# Tuning an antibody Fv against a Clostridium botulinum glutaredoxin domain

The target is a glutaredoxin domain-containing protein from Clostridium botulinum. All structures and binding outcomes here come from computation rather than measurement.

Target sequence: MIKVIGKENCPKCYITKKRLTDNEINFQYIDFEKDLNEKEQNEYISIARKQGQMALPLLFKNNTLVKTEDIL

Starting design: VH: DVHLQESGPGLVKPSQSLSLTCYVTGYSIKKLYFWTWIRQFPGNKLEWMGYIFSEEDIEYNPSLKNRISITRDTSKNQFFLKLNSVTAEDTASYYCAALQNYFGDNESYWGQGTTLTVSS VL: QIVLTQSPAIMSASPGEKVTLTCSASSTINEDLLYWYQQKPGSSPKLWIYSASNLASGVPARFSGSGSGTSYSLTISSLEAEDGASYFCHQDYREPMTFGGGTKLEIK

A model of the two together, with the target as the first chain:
Amino acid sequence: MIKVIGKENCPKCYITKKRLTDNEINFQYIDFEKDLNEKEQNEYISIARKQGQMALPLLFKNNTLVKTEDIL
Amino acid sequence: DVHLQESGPGLVKPSQSLSLTCYVTGYSIKKLYFWTWIRQFPGNKLEWMGYIFSEEDIEYNPSLKNRISITRDTSKNQFFLKLNSVTAEDTASYYCAALQNYFGDNESYWGQGTTLTVSS
Amino acid sequence: QIVLTQSPAIMSASPGEKVTLTCSASSTINEDLLYWYQQKPGSSPKLWIYSASNLASGVPARFSGSGSGTSYSLTISSLEAEDGASYFCHQDYREPMTFGGGTKLEIK
């Protein structure tokens, strides 16, 4: 299961969704600002910080943070 | 707006511990900022020392990790720096800062800084 | 850790000149997490440019930022006397957060 955390007005998020769709990869898209409560936001921020990936989108494969190139 | 102000002793002897307090007003320190300590040496070099985001998310510069402790008291809206075993090389201006630099959100509030001198 | 190198350490220029300050990273940075700070004597650093190219609130339009990967710059299109300050680049892409050594811009 691929999960993508993004937000509105995020060109890299749009490009990532398009690349996954064009490669026929199923994914769940979660909007960081609209779909998450404060606790969930804090958890994603903490994960991103500890793994040095403080830019959206965040991609997870089976709950493990991955890079786009690791999926494609 | 977030306002931060440092308070500390100004002068410390070698081998002692430095303790600084950051007083925060205008925003709760429980909320989404990296509550950060940064120091500036003579000659203007800046060094990130570490932050507290929550009790489970505290990070230190590896160069300091054996000597540094960053904690907070959310009831007083304050966070703290403790630096053990200081030497003359720890002489610097110390800033506390509230940084929000995640996912394209970019806010930066700094205290005025406090100068610490380590003198034998 | 990512080392940010700024050269020269001191730069002098006259009002009206175009000035470009550079920041070189020891490894690739996501430009969204590359920042510039301005610091005047006796004051704390102030966020000046974020995400490599976006001006912070209140920053005059004569300032601009650009770059990607390992090479970044801050440009002042027409220098004004009030622009004399030290400028630091800063990355928050990989811990530990690091700052460049700064360029002190002196107004002739």

Numbering is sequential along each chain. Binder residues are marked VH or VL, and unmarked residues belong to the target.

The starting Fv sits against a target helix and the loop that follows it. VH Phe103 reaches into a hydrophobic patch formed by Phe32, Ile45, Ala48, Met54, Ala55, Leu56 and Leu58, while its backbone hydrogen-bonds to Lys7 and Met54. VH Phe34, VH Phe53 and VH Tyr102 gather around Ile45. Acidic side chains meet the target's positive charges: VL Asp92 and VL Glu95 pair with Arg49, VH Glu59 with Lys50, and VL Asp32 with Lys12. This design is the first lead.

## Step 1

With VL Asp32→Glu/Asp92→Val/Tyr93→Thr, the design is less likely to bind, by the model. The two aspartates previously formed salt bridges with Lys12 and Arg49, and the tyrosine grazed Gly52. Valine cannot pair with a charge, which may matter, but the variant has no reliable placement from which to judge each change.

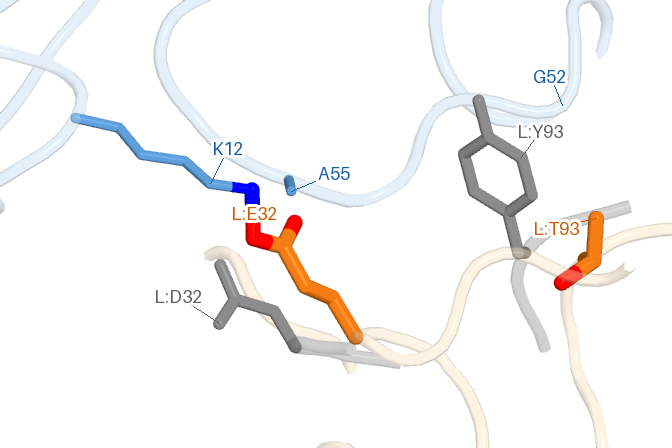
VL Asp32→Glu/Tyr93→Thr near Lys12, Gly52 and Ala55, with old side chains in gray, new ones in orange and target residues in blue. Here and below, any dashes link polar atoms that lie close in one sampled model; a bond that most other predictions lack is treated as absent in the text.

## Step 2

VH Phe53→Asn/Asp57→Gln/Glu59→Trp also makes predicted binding less likely. In the lead, these CDR-H2 residues lie against Asn42 and Ile45, hydrogen-bond to Ser46 and pair with Lys50, respectively. Removing a ring and two negative charges plausibly spoils the match to the helix, though the new contacts are too uncertain to read.

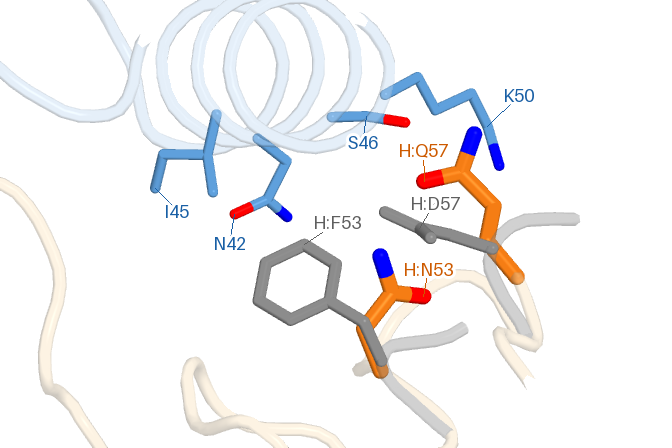
VH Phe53→Asn/Asp57→Gln, overlaid on the earlier design's pose beside Asn42, Ile45, Ser46 and Lys50.

## Step 3

The model rates VH Asn101→Leu/Phe103→Tyr with VL Tyr93→Trp as less likely to bind, and cannot position it with confidence. VH Asn101 and VL Tyr93 had only marginal contacts, whereas VH Phe103 filled the hydrophobic patch. An added hydroxyl could be unwelcome there, but the other changes may contribute.

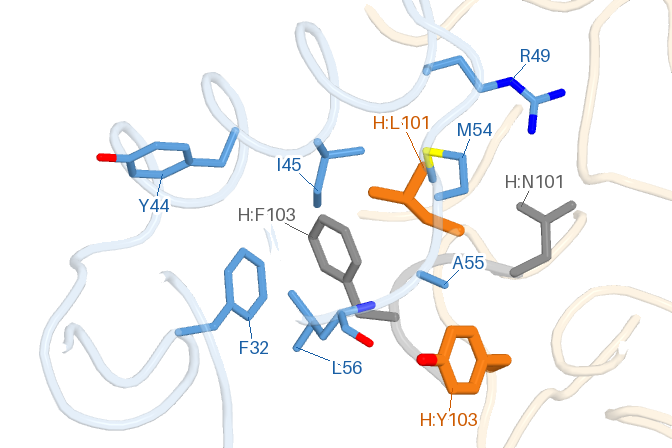
VH Asn101→Leu/Phe103→Tyr, overlaid on the earlier design's pose with Phe32, Ile45, Arg49, Met54 and neighbors.

## Step 4

VH Leu32→Gln is more likely to bind, by the model, and becomes the current lead. Leucine only skimmed Glu38, Gln41, Asn42 and Ile45. Glutamine hydrogen-bonds to Gln41 and Asn42, so an amide appears to suit this polar stretch of helix, even though VH Phe34 loses touch with Met54.

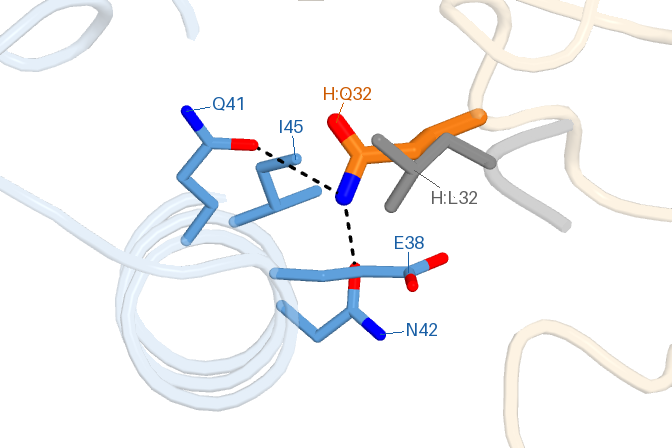
VH Leu32→Gln beside Glu38, Gln41, Asn42 and Ile45.

## Step 5

Combining VH Phe103→Met with VL Asp92→Leu leaves the design much less likely to bind in the prediction. A flexible chain replaces the ring in the hydrophobic patch, and a salt bridge to Arg49 is no longer possible. No dependable pose emerges, and either change could be responsible.

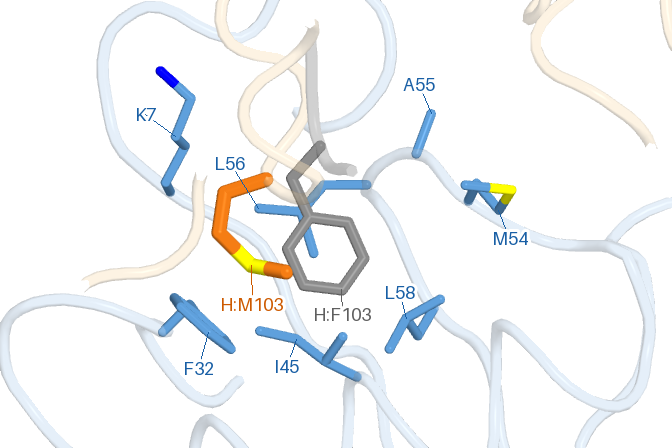
VH Phe103→Met with Lys7, Phe32, Ile45, Met54, Ala55, Leu56 and Leu58.

## Step 6

VH Tyr102→Phe is less likely to bind, according to the model. Phenylalanine keeps the tyrosine's contacts with Ile45 and Met54 and adds Ala48, while VH Phe34 regains Met54. However, VH Tyr51 loses its hydrogen bond to Arg49. That loss may offset the extra nonpolar contact, but the explanation is tentative.

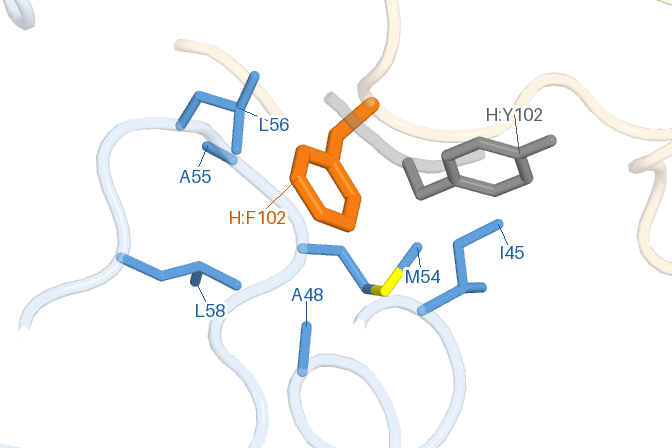
VH Tyr102→Phe near Ile45, Ala48, Met54, Ala55, Leu56 and Leu58.

## Step 7

For VH Ser54→Thr/Gln100→Lys/Tyr102→Phe, the model finds binding more likely, and this becomes the current lead. VH Thr54 rests against Asn42, where serine made no lasting contact. VH position 100 has no stable target contact before or after, and VH Phe102 keeps Ile45 but not Met54.

Since phenylalanine alone was unfavorable, the gain seems to depend on one or both companion changes. Threonine's extra methyl group is a candidate, though it is not tested separately.

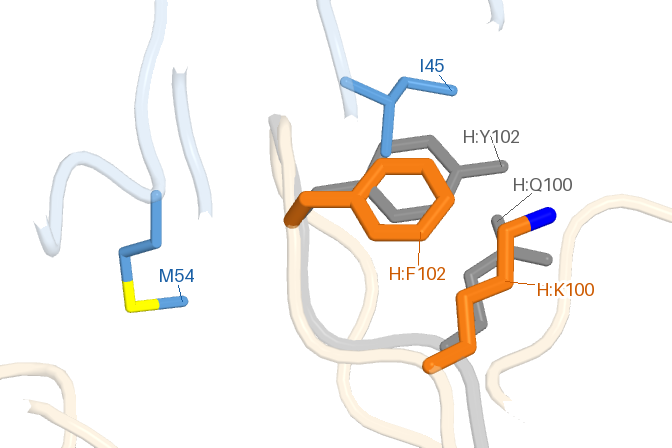
VH Gln100→Lys/Tyr102→Phe with Ile45 and Met54.

## Step 8

VH Gly104→Val with VL Arg94→Met yields a design the model considers less likely to bind. Neither new side chain holds a target contact. The arginine's faint touch on Gln51 disappears, as does the contact between VH Thr54 and Asn42. Replacing a flexible glycine next to VH Phe103 might strain the loop, but the contacts do not establish this.

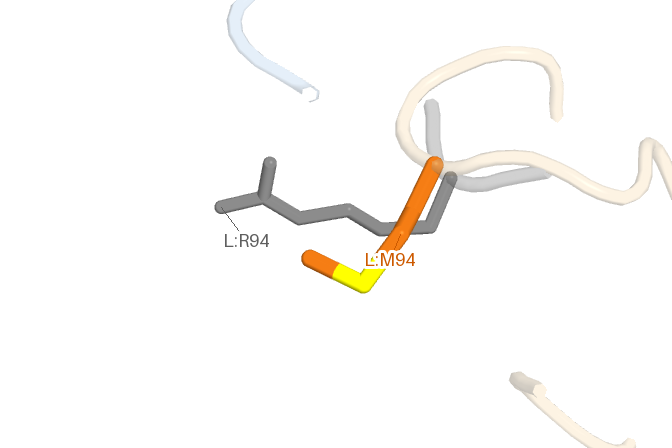
VL Arg94→Met, with the old binder overlaid on the new pose and no target residue near enough to draw.

## Step 9

After VL Glu95→Phe, binding is predicted to be more likely, and the variant takes over as the current lead. Glutamate formed a salt bridge with Arg49, while phenylalanine only brushes that residue. The contacts do not explain the gain, but they suggest this particular salt bridge is dispensable, perhaps because VL Asp92 also pairs with Arg49.

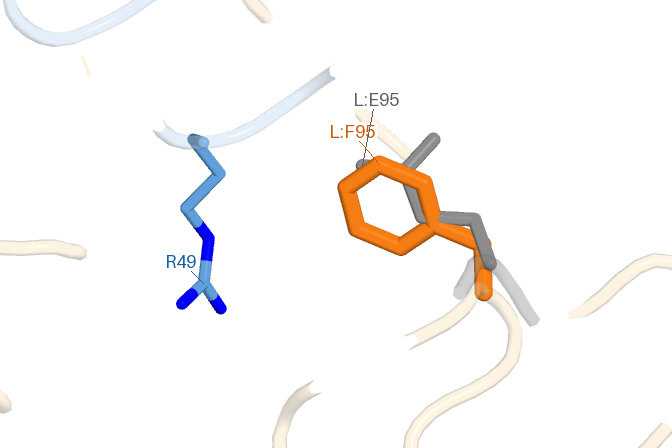
VL Glu95→Phe beside Arg49.

## Step 10

VH Phe34→Lys is much less likely to bind, by the model. The ring lay against Ile45, Arg49 and Met54. Lysine gives up that packing and brings a positive charge close to Arg49, probably adding repulsion. VL Leu33 also loses contact with Gly52.

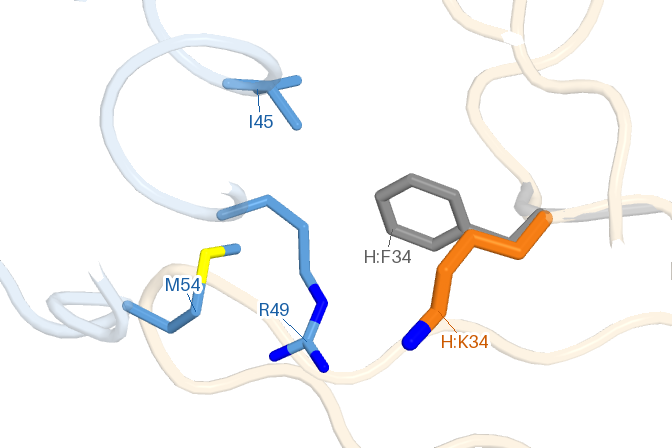
VH Phe34→Lys with Ile45, Arg49 and Met54.

## Step 11

With VH Phe34→Asp, the model again makes binding much less likely. Aspartate does form a salt bridge with Arg49, which also gains a bridge to VH Asp57 and a hydrogen bond to VH Tyr51. Meanwhile VL Asp92 loses its own bridge, and VL Leu33 and VL Tyr93 leave Gly52.

Both charges fare badly at VH position 34, so the likely shared cause is the loss of a large nonpolar surface. The current lead keeps phenylalanine.

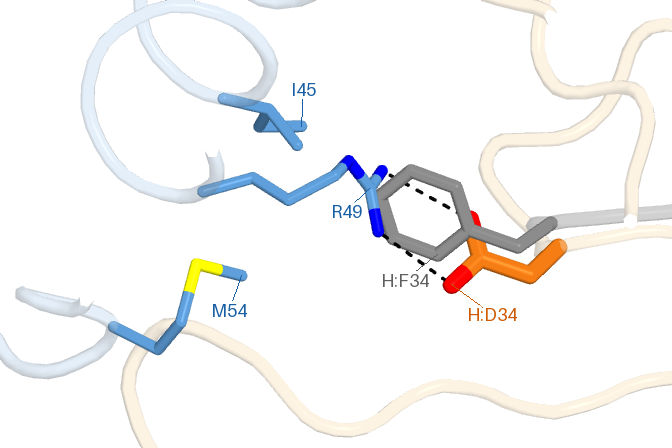
VH Phe34→Asp with Ile45, Arg49 and Met54.

## Step 12

VL Asn30→Gly/Leu33→Pro/Tyr93→His is about as likely to bind as the current lead, by the model, and is not carried forward. Glycine drops a faint contact with Gly52, proline gives up leucine's contacts with Gly52 and Met54, and histidine meets Gly52 more lightly than tyrosine did. In possible compensation, VL Asp92 and VL Met97 settle against Arg49, the former adding a hydrogen bond from its backbone.

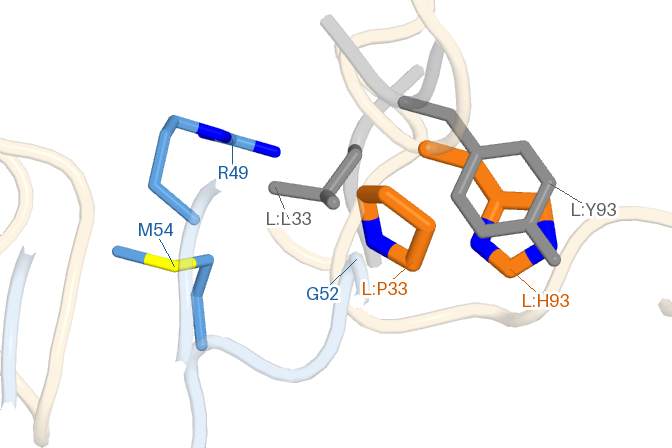
VL Leu33→Pro/Tyr93→His near Arg49, Gly52 and Met54.

## Step 13

The model judges VH Phe53→Leu/Phe103→Leu with VL Leu33→His much less likely to bind, and finds no trustworthy arrangement for it. The old residues covered Asn42 and Ile45, the hydrophobic patch, and Gly52 and Met54, respectively. Leucine is nonpolar but smaller than phenylalanine and not flat, so it may fill those surfaces poorly. The three effects cannot be separated.

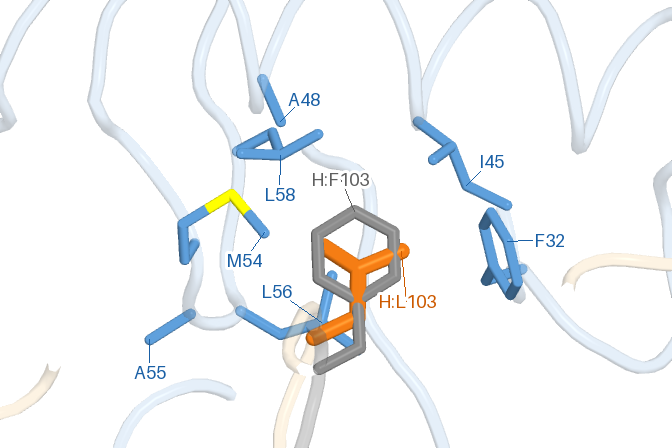
VH Phe103→Leu among Phe32, Ile45, Ala48, Met54, Ala55, Leu56 and Leu58.

## Step 14

VH Lys30→Ser leaves the predicted likelihood of binding essentially unchanged, and the current lead stays. Both residues make only glancing contact with Glu38. Despite its opposite charge, the lysine had no salt bridge to lose.

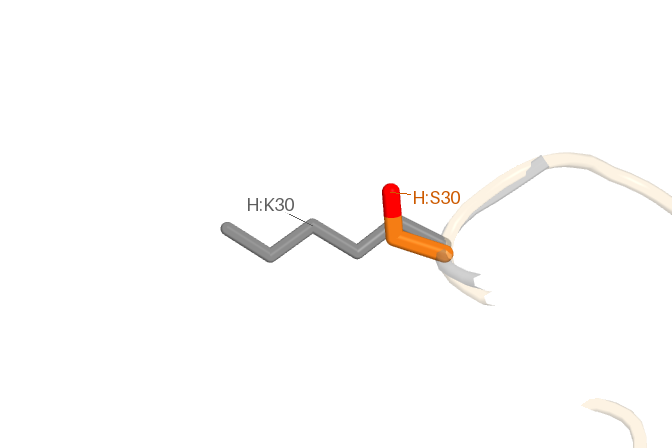
VH Lys30→Ser, with no target residue near enough to draw.

## Step 15

VL Leu33→Asn/Met97→Glu is more likely to bind, by the model, and becomes the current lead. Asparagine keeps leucine's contact with Met54 and turns simple contact with Gly52 into a hydrogen bond to its backbone. Glutamate forms a salt bridge with Arg49, which methionine scarcely reached.

VL Asp92 trades its own salt bridge for close contact and a backbone hydrogen bond with Arg49, and VH Phe34 loses Met54. Both new side chains find suitable polar partners, so either or both may account for the gain.

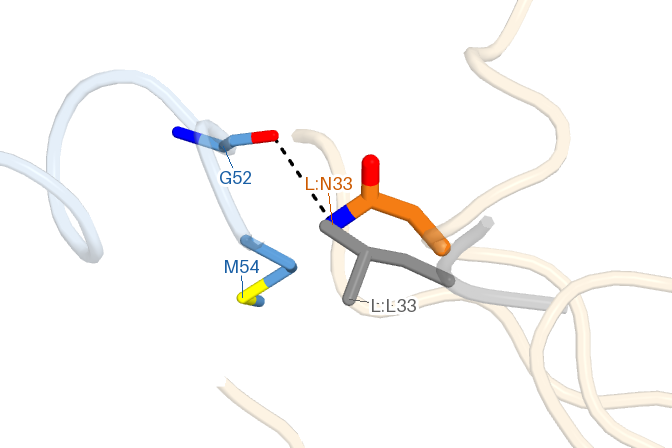
VL Leu33→Asn beside Gly52 and Met54.

## The final design

The best design overall carries VH Leu32→Gln/Ser54→Thr/Gln100→Lys/Tyr102→Phe and VL Leu33→Asn/Glu95→Phe/Met97→Glu. By the model, it is far more likely to bind than the starting design, and its interface is predicted with confidence.

Final sequence: VH: DVHLQESGPGLVKPSQSLSLTCYVTGYSIKKQYFWTWIRQFPGNKLEWMGYIFTEEDIEYNPSLKNRISITRDTSKNQFFLKLNSVTAEDTASYYCAALKNFFGDNESYWGQGTTLTVSS VL: QIVLTQSPAIMSASPGEKVTLTCSASSTINEDNLYWYQQKPGSSPKLWIYSASNLASGVPARFSGSGSGTSYSLTISSLEAEDGASYFCHQDYRFPETFGGGTKLEIK

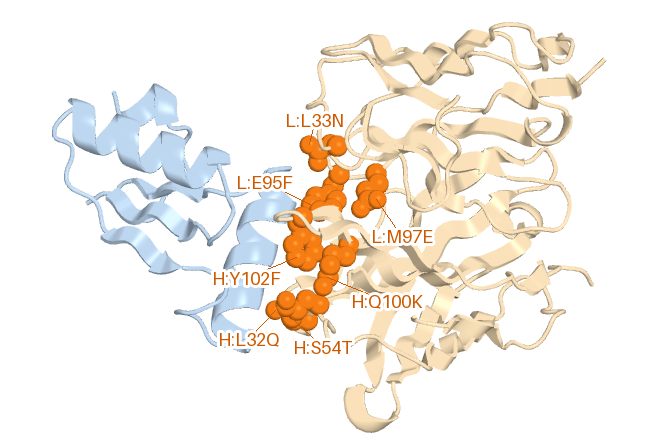
The whole final complex, with the target in pale blue, the binder in pale orange and side chains that differ from the start as orange spheres.

## What this target wants

The predictions favor an aromatic core, with VH Phe103 in the hydrophobic patch and VH Phe34 across Ile45 and Arg49. VH Phe53 and VH Phe102 add further cover for Ile45. The evidence is clearest at VH position 34, where both charged replacements are costly. Every variant that replaces VH Phe103 or VH Phe53 also fares worse, although always alongside other changes.

Around that core, the predictions favor an amide at VH position 32 for Gln41 and Asn42. The final design also uses VH Thr54 against Asn42 and VL Asn33 for the Gly52 backbone. Lys50 pairs with acids at VH positions 57 and 59. Arg49 takes a mixed setting, with a salt bridge from VL Glu97, a backbone hydrogen bond from VL Asp92 and a ring at VL position 95.

The changes to avoid, by these predictions, are those that shrink the core rings or put charge in their place, even when a new salt bridge results.